# Side-chain replacements at the interface between a minibinder and a PadR N-terminal domain

The target is the N-terminal domain of a PadR-type transcription regulator from Bacilli, a family of DNA-binding proteins. The binder is a 72-residue helical minibinder. Both the structures and the binding effects described here are computed; nothing has been measured.

Target sequence: MIKLLVLAILNVKPMSGYDIKSLLEISDTQRWAGVLPGSIYNALRKLERDGYIEIESLEANGNRQKAIYKITESGRKYQIELVKECLTADKIHYPTQLYTGLSFVDQLPLQEAMDDLKKNKEQLEMEYDMLSKGMDSKKKSMGNHIPELTQIIFEHMFETVRSQIELIDKTLTILSRQKDES

Starting binder sequence: GMREAIRRLAEELRGRDYDETIEVLKEYLGDELDRLIKALSNMPGSSIREDELIRVLSRIAARRLRRRARRA

Co-folded model of the target and the binder:
Amino acid sequence: MIKLLVLAILNVKPMSGYDIKSLLEISDTQRWAGVLPGSIYNALRKLERDGYIEIESLEANGNRQKAIYKITESGRKYQIELVKECLTADKIHYPTQLYTGLSFVDQLPLQEAMDDLKKNKEQLEMEYDMLSKGMDSKKKSMGNHIPELTQIIFEHMFETVRSQIELIDKTLTILSRQKDES
Amino acid sequence: GMREAIRRLAEELRGRDYDETIEVLKEYLGDELDRLIKALSNMPGSSIREDELIRVLSRIAARRLRRRARRA
Repeated sequence: MIKLLVLAILNVKPMSGYDIKSLLEISDTQRWAGVLPGSIYNALRKLERDGYIEIESLEANGNRQKAIYKITESGRKYQIELVKECLTADKIHYPTQLYTGLSFVDQLPLQEAMDDLKKNKEQLEMEYDMLSKGMDSKKKSMGNHIPELTQIIFEHMFETVRSQIELIDKTLTILSRQKDES
Repeated sequence: GMREAIRRLAEELRGRDYDETIEVLKEYLGDELDRLIKALSNMPGSSIREDELIRVLSRIAARRLRRRARRA
């Protein structure tokens, strides 16, 4: 939900697209919001077209000009609508690529399937470690305080990664048994 | 311009630790710094490092310094 993130930042203070991108990069929005910071420029164009933000000023940036955007009153109202949309979303997101791969795993040689799943598990273990280190780093930067609602989101992210590792472990147990039986 | 404002702010921050740097930045950003920190605290982002945060906040603060110079 890139538009909501852009509006939320601009609701604090007018900024350039580069500033917004930098704030989203240090906030790791790709991981928890599924948003690439580089995609904000298309969102800025659309938000300006629809009157939710406007150019407050232009700054020189070498041979080019850099726009400083500000949120409009209609943009503040739209931000509220976007929050409501996020909270009322009725679609759960499953790890559909993994489910599809597992559904047809018998099309691979057994050892190759197990090796691929172990590689996936290693990536998930790295994800878990990155979340843990990132939470510790964020706490230090934020005065050793993370808001309670944000803590619940982190806990859910840890649970999600752990649950997917468990699925792979159970799968590897089944495949290992099948290998021994052949 | 903006490069000069960033350089001037960097000189003011030279030798300061994280907490001292935040205090200086608050003089430029006021309540906006607190609101930015609160917004970042609400995000479940996992990779905020003190040096990266200071770099981004300093760039934003330098814009305020440039505006004050123009109005004075």

## The site

The binder covers a surface built mostly from target helices. Its centre is apolar, with V12, L23, I26 and M142 in the middle and W32, I153 and F154 to one side. Charge frames this centre: K13 is basic, while D19 and E59 are acidic.

In the starting model, binder helix 3 and the loop after it cover much of the apolar surface. Binder L40 lies on target L23 and M142, and binder M43 and P44 lie on target W32. Binder helix 4 brings R59 and R63 to the target's acids. Each mutant below is compared with the baseline, the best design reached so far.

## Helix 3, the loop and the start of helix 4

The first mutant combines E32→D, I37→M and A39→L, all on binder helix 3. E32 forms a salt bridge with target K13, I37 only grazes M142, and A39 scarcely reaches V12. With the starting design as the baseline, E32→D/I37→M/A39→L is predicted to raise affinity for the target by a large margin, so all three replacements carry forward. D32 keeps the salt bridge, M37 now rests on M142, and L39 covers A8 and I9. The larger apolar side chains at 37 and 39 probably help by burying more of the target's apolar surface, though the three effects are not separated.

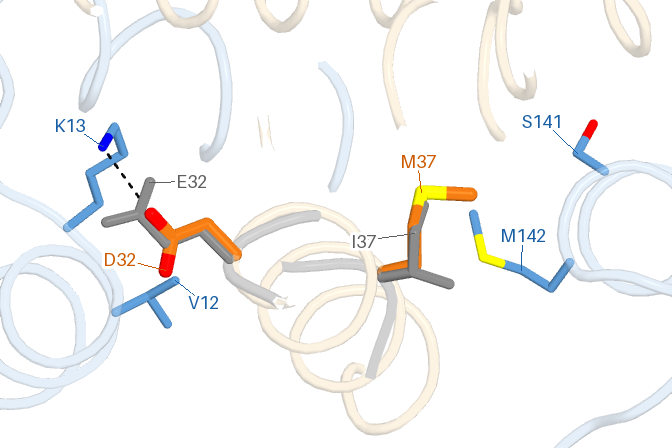
Close-up of E32→D and I37→M near target residues V12, K13, S141 and M142, with the old side chains in gray, the new ones in orange and the target in blue. In every panel, a dashed line is a polar contact in that particular model; the discussion ignores those that don't recur across predictions.

The next mutant joins L39→T on helix 3 to P44→V in the loop. L39 covers target A8 and I9, and P44 sits against W32 and I153. Against the baseline, the L39→T/P44→V variant loses heavily on predicted affinity, and the baseline stands. T39 only brushes A8, I9 and V12. V44 stays on W32 and gains a backbone hydrogen bond there, but leaves I153. A likely reason is that threonine, smaller and more polar than leucine, suits this apolar patch poorly.

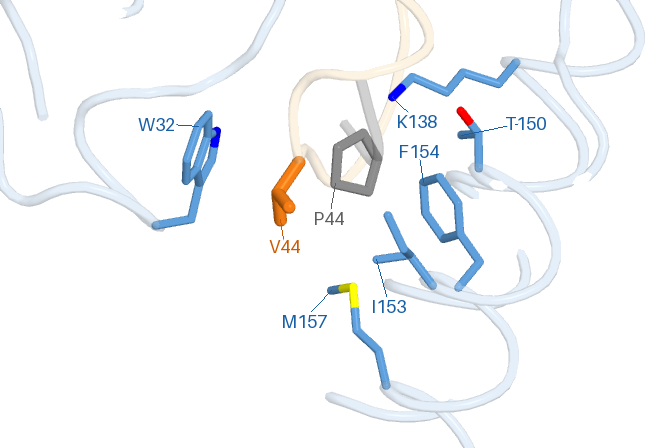
Close-up of P44→V with target residues W32, K138, T150, I153, F154 and M157.

A third mutant carries D32→M, M43→S and V56→L. D32 pairs with target K13; M43 lies on W32 and its backbone bonds to K138; V56, on helix 4, touches S22 and L23. Put simply, D32→M/M43→S/V56→L is expected to make this binder stick to the target much less tightly, so none of it is kept. M32 still touches K13 but without a salt bridge. S43 keeps both of its partners, and L56 spreads over D19, L23 and I26. The lost charge pairing at K13 is the plainest candidate for the cause, although the replacements are not tested apart.

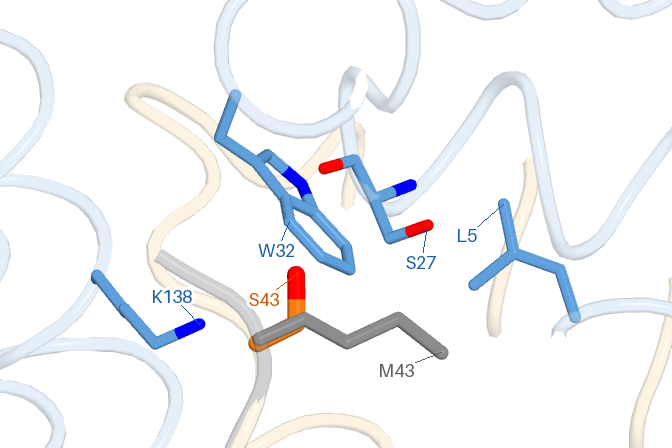
Close-up of M43→S with target residues L5, S27, W32 and K138.

Two helix 4 positions change together in E50→Q/R64→E. E50 packs against target S141 and hydrogen-bonds to it, while R64 sits near K13, a residue of the same charge. Should the binder carry E50→Q/R64→E, its affinity for the target is predicted to rise, and both replacements join the baseline. Q50 still packs on S141, now with a hydrogen bond from its backbone, and E64 forms a salt bridge with K13. Turning a repulsion into an attraction at position 64 plausibly contributes, but the share owed to Q50 is unknown.

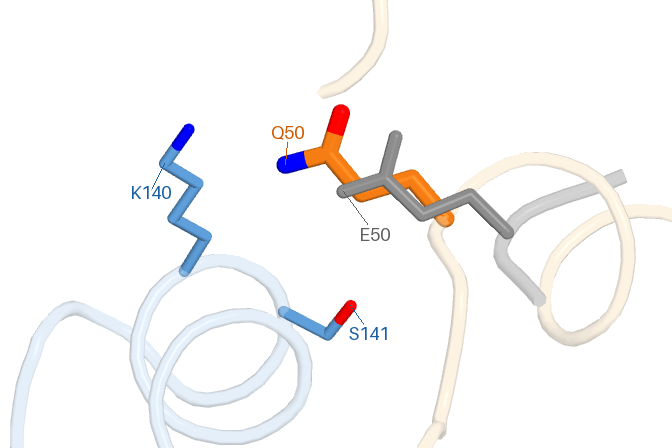
Close-up of E50→Q with target residues K140 and S141.

## The apolar centre and the loop beside it

L40→M/V56→T alters two side chains over the apolar centre. L40 packs on target L23 and M142 and its backbone bonds to K138; V56 touches S22, L23 and I26. With Q50 and E64 now in the baseline, L40→M/V56→T is predicted to keep affinity for the target at about the same level, and the baseline is retained. M40 exchanges M142 for I26 and keeps the K138 bond, while T56 gives up only I26. Methionine is about as large and apolar as leucine, and threonine is close to valine in size, which may be why little changes.

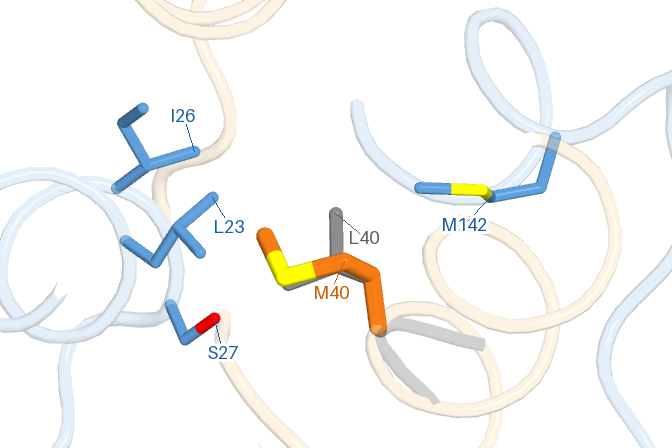
Close-up of L40→M with target residues L23, I26, S27 and M142.

S41→A/S46→F/V56→T reaches from helix 3 to helix 4. S41 packs on target M142 and P147, with backbone bonds to K138 and T150; S46 hydrogen-bonds to D28 and lies on G134; V56 covers S22, L23 and I26. Against the baseline, this variant roughly ties on predicted affinity and is not carried forward. A41 and T56 keep all their listed contacts. F46 leaves D28 and G134 for I26, S137, K138, S141 and M142. The new aromatic contact may simply offset the lost polar one.

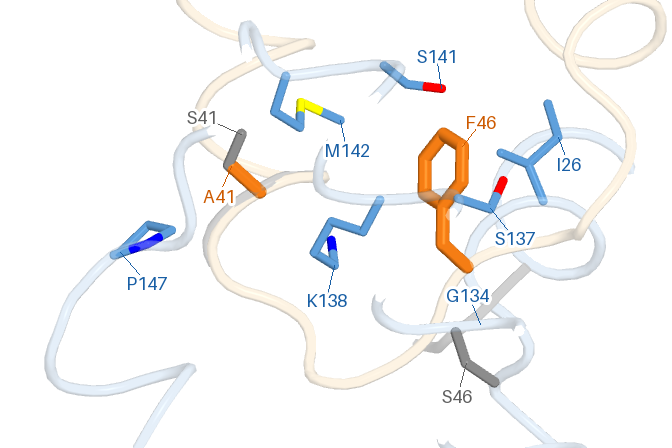
Close-up of S46→F and S41→A with target residues I26, G134, S137, K138, S141, M142 and P147.

S46→F also appears with I48→E. S46 again touches target D28 and G134, and I48 packs on K138 and M142 while its backbone bonds to S137 and S141. Put simply, S46→F/I48→E is expected to make this binder stick to the target about as well as before, leaving the baseline unchanged. F46 makes the same broad set of contacts as in the previous mutant, whereas E48 loses its predecessor's contacts and only skims K133 and S137. The phenylalanine's apolar contacts perhaps compensate for the missing isoleucine.

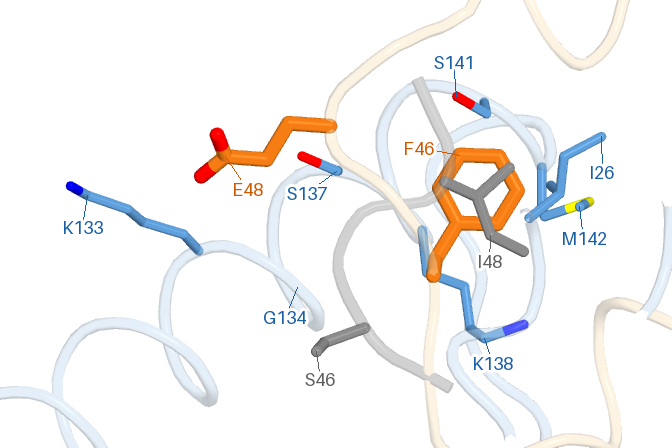
Close-up of S46→F and I48→E with target residues I26, K133, G134, S137, K138, S141 and M142.

## Helices 2 and 4 along the charged edge

L29→D/L53→K/R66→E introduces three charge changes. L29, on helix 2, lies on target K13; L53, on helix 4, packs on I26; R66 lightly touches E59 and A60. Should the binder carry L29→D/L53→K/R66→E, its affinity for the target is predicted to fall, and the baseline holds. D29 forms a salt bridge with K13, but D32 loses its own. K53 stays on I26 and adds hydrogen bonds to S137 and S141, while E66 has no lasting contact. One reading is that the new acid at 29 competes for K13 instead of adding to the charge pairing.

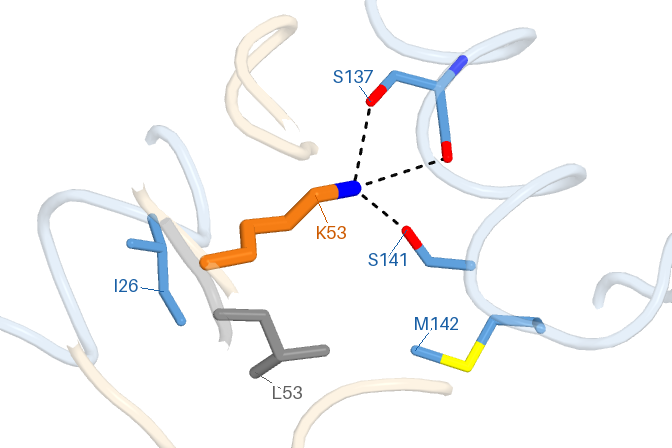
Close-up of L53→K with target residues I26, S137, S141 and M142.

R35→M/L53→Y pairs a helix 3 position with one on helix 4. R35 packs on target V12 and L53 on I26. With the same baseline, R35→M/L53→Y is predicted to keep affinity for the target about level, and it is set aside. M35 still covers V12, and Y53 extends from I26 to S141 and M142. Elsewhere, S46 loses its hydrogen bond to D28 and S41 its backbone bond to K138. The added aromatic contact may be balanced by these polar losses.

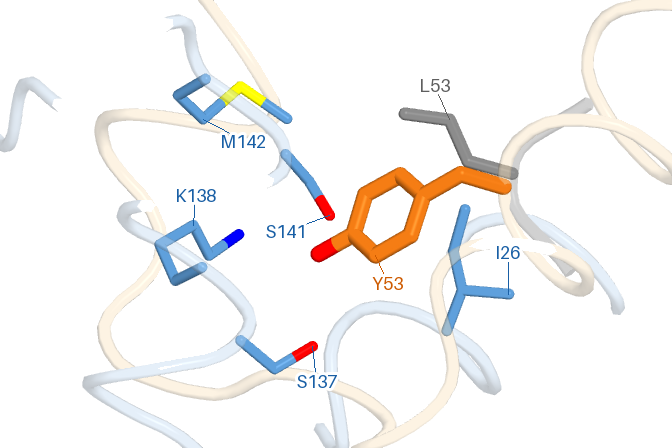
Close-up of L53→Y with target residues I26, S137, K138, S141 and M142.

R59→L/E64→S changes two charged residues of helix 4. R59 packs on target Y18, forms a salt bridge with D19 and hydrogen-bonds to S22; E64 pairs with K13. Against the baseline, the R59→L/E64→S variant loses on predicted affinity, so R59 and E64 stay. L59 barely meets Y18, and S64 keeps only a hydrogen bond to K13. The likely cost is charge: neither new side chain can form a salt bridge, though the two losses cannot be weighed separately.

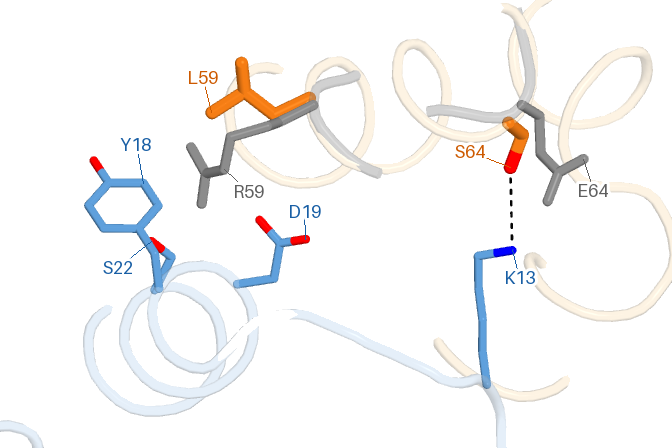
Close-up of R59→L and E64→S with target residues K13, Y18, D19 and S22.

## Helix 3 and the loop, revisited

D32→R/L36→V/L40→M places three replacements on helix 3. D32 pairs with target K13, L36 packs on V12 and M15, and L40 lies on L23 and M142. Put simply, D32→R/L36→V/L40→M is expected to make this binder stick to the target far less tightly, and the baseline remains. R32 sits against K13 with the same charge, and V36 hardly reaches V12. M40 keeps its predecessor's contacts and adds I26. Repulsion between R32 and K13 is a probable cause, with the smaller side chain at 36 a possible second.

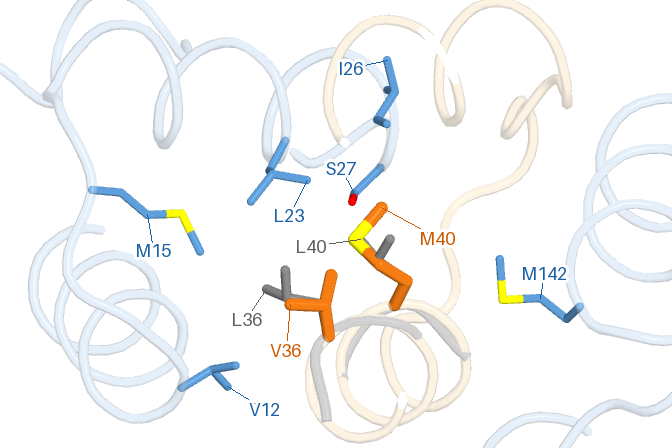
Close-up of L40→M and L36→V with target residues V12, M15, L23, I26, S27 and M142.

L36→I/S41→A/I48→F mixes helix 3 with the loop. L36 packs on target V12 and M15; S41 touches M142 and P147 and has backbone bonds to K138 and T150; I48 covers K138 and M142, with backbone bonds to S137 and S141. Should the binder carry these three replacements, its predicted affinity for the target will hold roughly steady, and the baseline is kept. I36 retains only M15, and A41 loses the K138 bond. F48 adds I26 and S141 to its packing but keeps only the S137 bond. Every side chain here remains apolar or small, which may explain the tolerance.

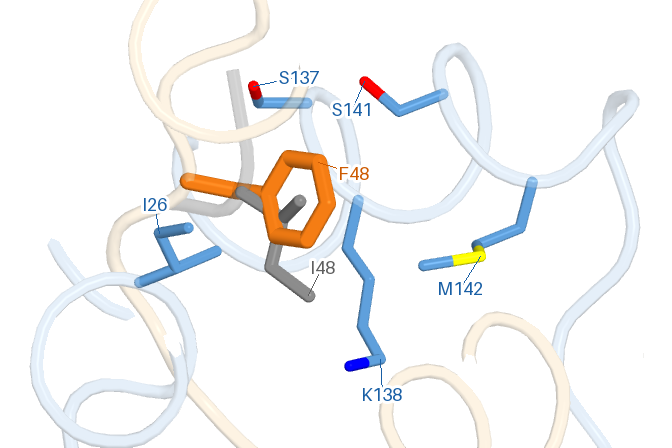
Close-up of I48→F with target residues I26, S137, K138, S141 and M142.

L40→M returns beside I60→V on helix 4. L40 packs on target L23 and M142, and I60 on K13, M15 and D19. With the baseline as reference, L40→M/I60→V is predicted to keep affinity for the target about where it was, so neither replacement is adopted. M40 holds L23 and M142 and adds I26, while V60 retains only K13. The longer methionine's extra apolar contact may make up for the shorter valine.

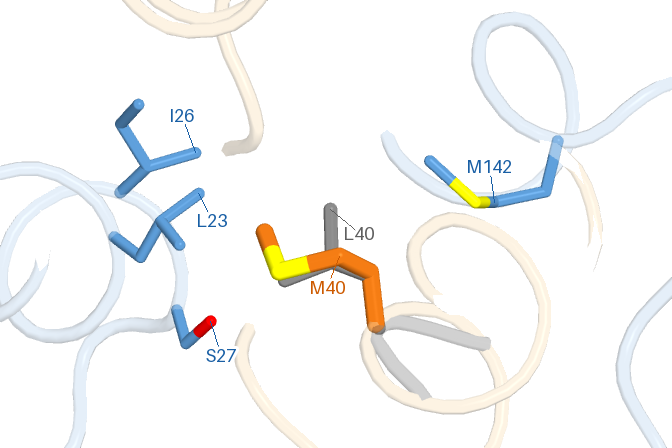
Close-up of L40→M with target residues L23, I26, S27 and M142.

M37→F/L39→V/M43→Y changes three apolar residues. M37 rests on target M142, L39 on A8 and I9, and M43 on W32, with a backbone bond to K138. Against the baseline, the M37→F/L39→V/M43→Y variant loses on predicted affinity and is dropped. F37 adds H145, V39 keeps only A8, and Y43 retains both of M43's partners. Nearby, S41 loses its contacts with K138, M142 and P147. The smaller valine probably covers the A8 and I9 patch less well, but the bulkier neighbours could matter too.

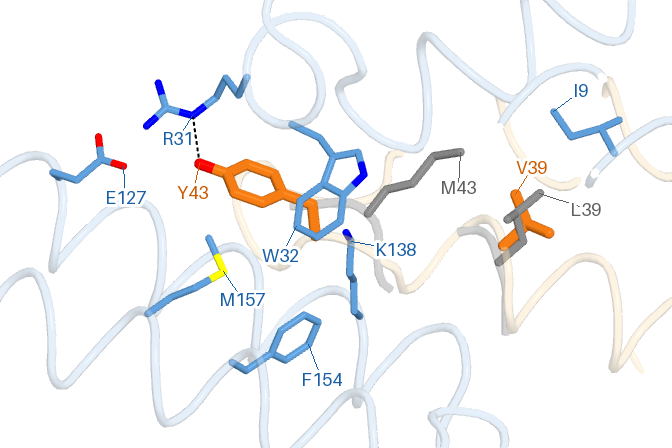
Close-up of M43→Y and L39→V, the old binder laid onto the new pose, with target residues I9, R31, W32, E127, K138, F154 and M157.

## Both ends of the interface

M37→L/Q50→F combines helix 3 with the start of helix 4. M37 packs on target M142; Q50 packs on S141 and its backbone bonds there. Put simply, M37→L/Q50→F is expected to make this binder stick to the target less tightly, and the baseline persists. Yet L37 and F50 reproduce the listed contacts of the residues they replace. The changes lie elsewhere: S41 loses K138 and M142, and M2 leaves E59. The contacts do not show why either replacement would cause this.

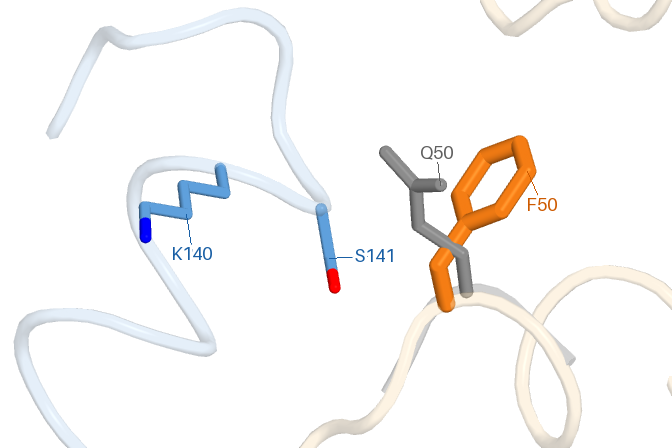
Close-up of Q50→F with target residues K140 and S141.

L36→I/L40→Q/P44→K puts two polar side chains over the apolar surface. L36 packs on target V12 and M15, L40 on L23 and M142, and P44 on W32 and I153. Should the binder carry L36→I/L40→Q/P44→K, its affinity for the target is predicted to fall sharply, and the baseline is untouched. I36 keeps both partners, and K44 even adds M157. Q40 hydrogen-bonds to S27 but abandons L23 and M142. A polar glutamine is probably a poor match for that apolar pocket, though K44 may share the blame.

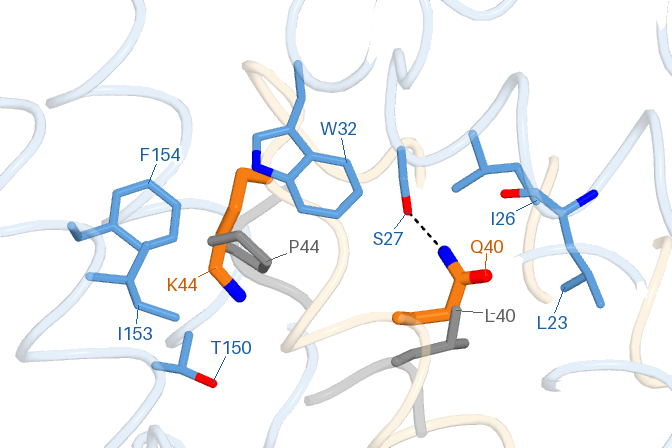
Close-up of P44→K and L40→Q with target residues L23, I26, S27, W32, T150, I153 and F154.

L39→I/S47→V/R63→Y touches helix 3, the loop and helix 4. L39 covers target A8 and I9; S47 and G134 share a backbone-to-backbone hydrogen bond; R63 forms salt bridges with D19 and E59 and packs on I68. With the baseline unchanged, L39→I/S47→V/R63→Y is predicted to lower affinity for the target and is rejected. I39 only grazes A8, I9 and V12, V47 packs on G134 without the hydrogen bond, and Y63 finds no stable partner. Loss of the positive charge facing two acids is a likely factor, even though binder R70 now pairs with E59.

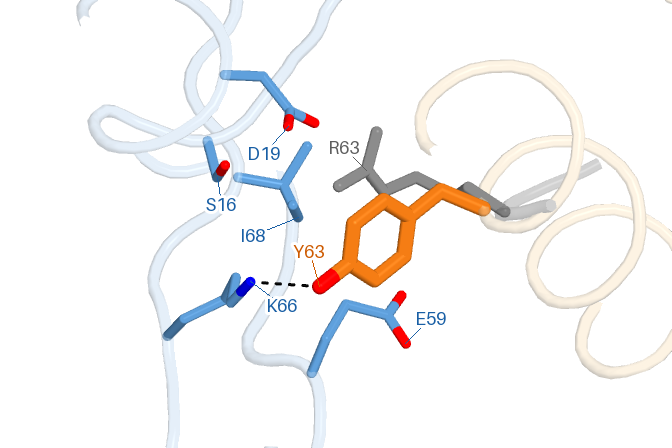
Close-up of R63→Y with target residues S16, D19, E59, K66 and I68.

M37→Y/L39→I/R63→W again alters positions 39 and 63. M37 packs on target M142, L39 on A8 and I9, and R63 pairs with D19 and E59 while covering I68. Against the baseline, the M37→Y/L39→I/R63→W variant loses by a wide margin on predicted affinity, so the baseline stays. Y37 keeps M142 and hydrogen-bonds to the backbone of S141, I39 shifts to V12, and W63 keeps only I68. Tryptophan preserves the apolar contact but cannot replace arginine's charge, which plausibly accounts for part of the loss.

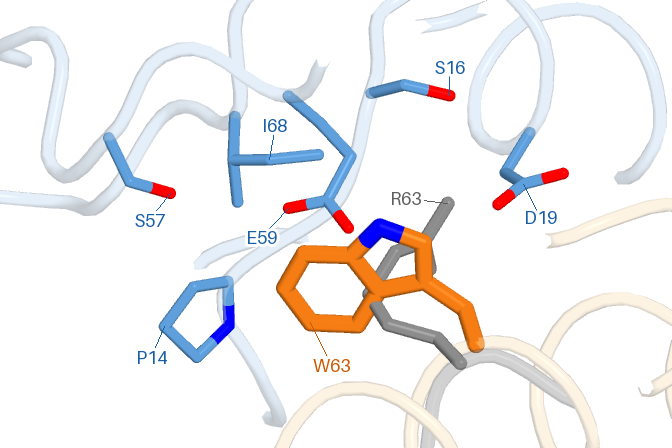
Close-up of R63→W with target residues P14, S16, D19, S57, E59 and I68.

## The complete interface

The best design overall is the baseline set by E50→Q/R64→E. It differs from the start by E32→D, I37→M, A39→L, E50→Q and R64→E, and its predicted affinity is far higher than that of the starting design.

Final binder sequence: GMREAIRRLAEELRGRDYDETIEVLKEYLGDDLDRLMKLLSNMPGSSIRQDELIRVLSRIAARELRRRARRA

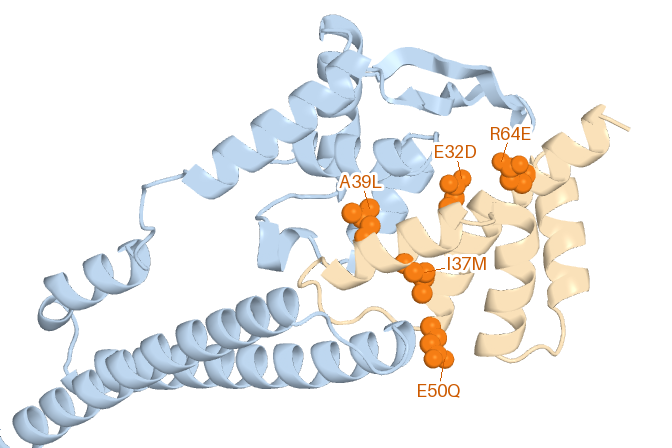
The whole final complex, with the target in pale blue, the binder in pale orange and the side chains that differ from the start as orange spheres.

## What this target wants from a binder

The predictions favor matching charge at the edges and apolar bulk in the centre. Near target K13, they favor acids at binder positions 32 and 64: both variants that remove the acid at 32 fall far behind, and arginine there meets K13 with like charge. Facing D19 and E59, they favor arginine at 59 and 63, since leucine at 59 and either aromatic at 63 appear only in weaker variants. All of these replacements came in company, so their separate costs remain uncertain.

In the centre, leucine is the favored residue at 39; threonine, valine and isoleucine there all occur in losing combinations. Position 40 accepts leucine or methionine, while glutamine is best avoided. Leucine at 36, methionine at 37 and 43, and proline at 44 are the safest choices on this evidence, although isoleucine at 36 is tolerated in one combination.

Other positions look more forgiving. Alanine at 41, phenylalanine at 46 or 48, threonine at 56, methionine at 35, tyrosine at 53 and valine at 60 all occur in variants predicted to match the baseline. Above all, the predictions advise against judging a replacement by its new contacts alone: several variants gain a hydrogen bond or a wider apolar contact and still lose affinity in the model.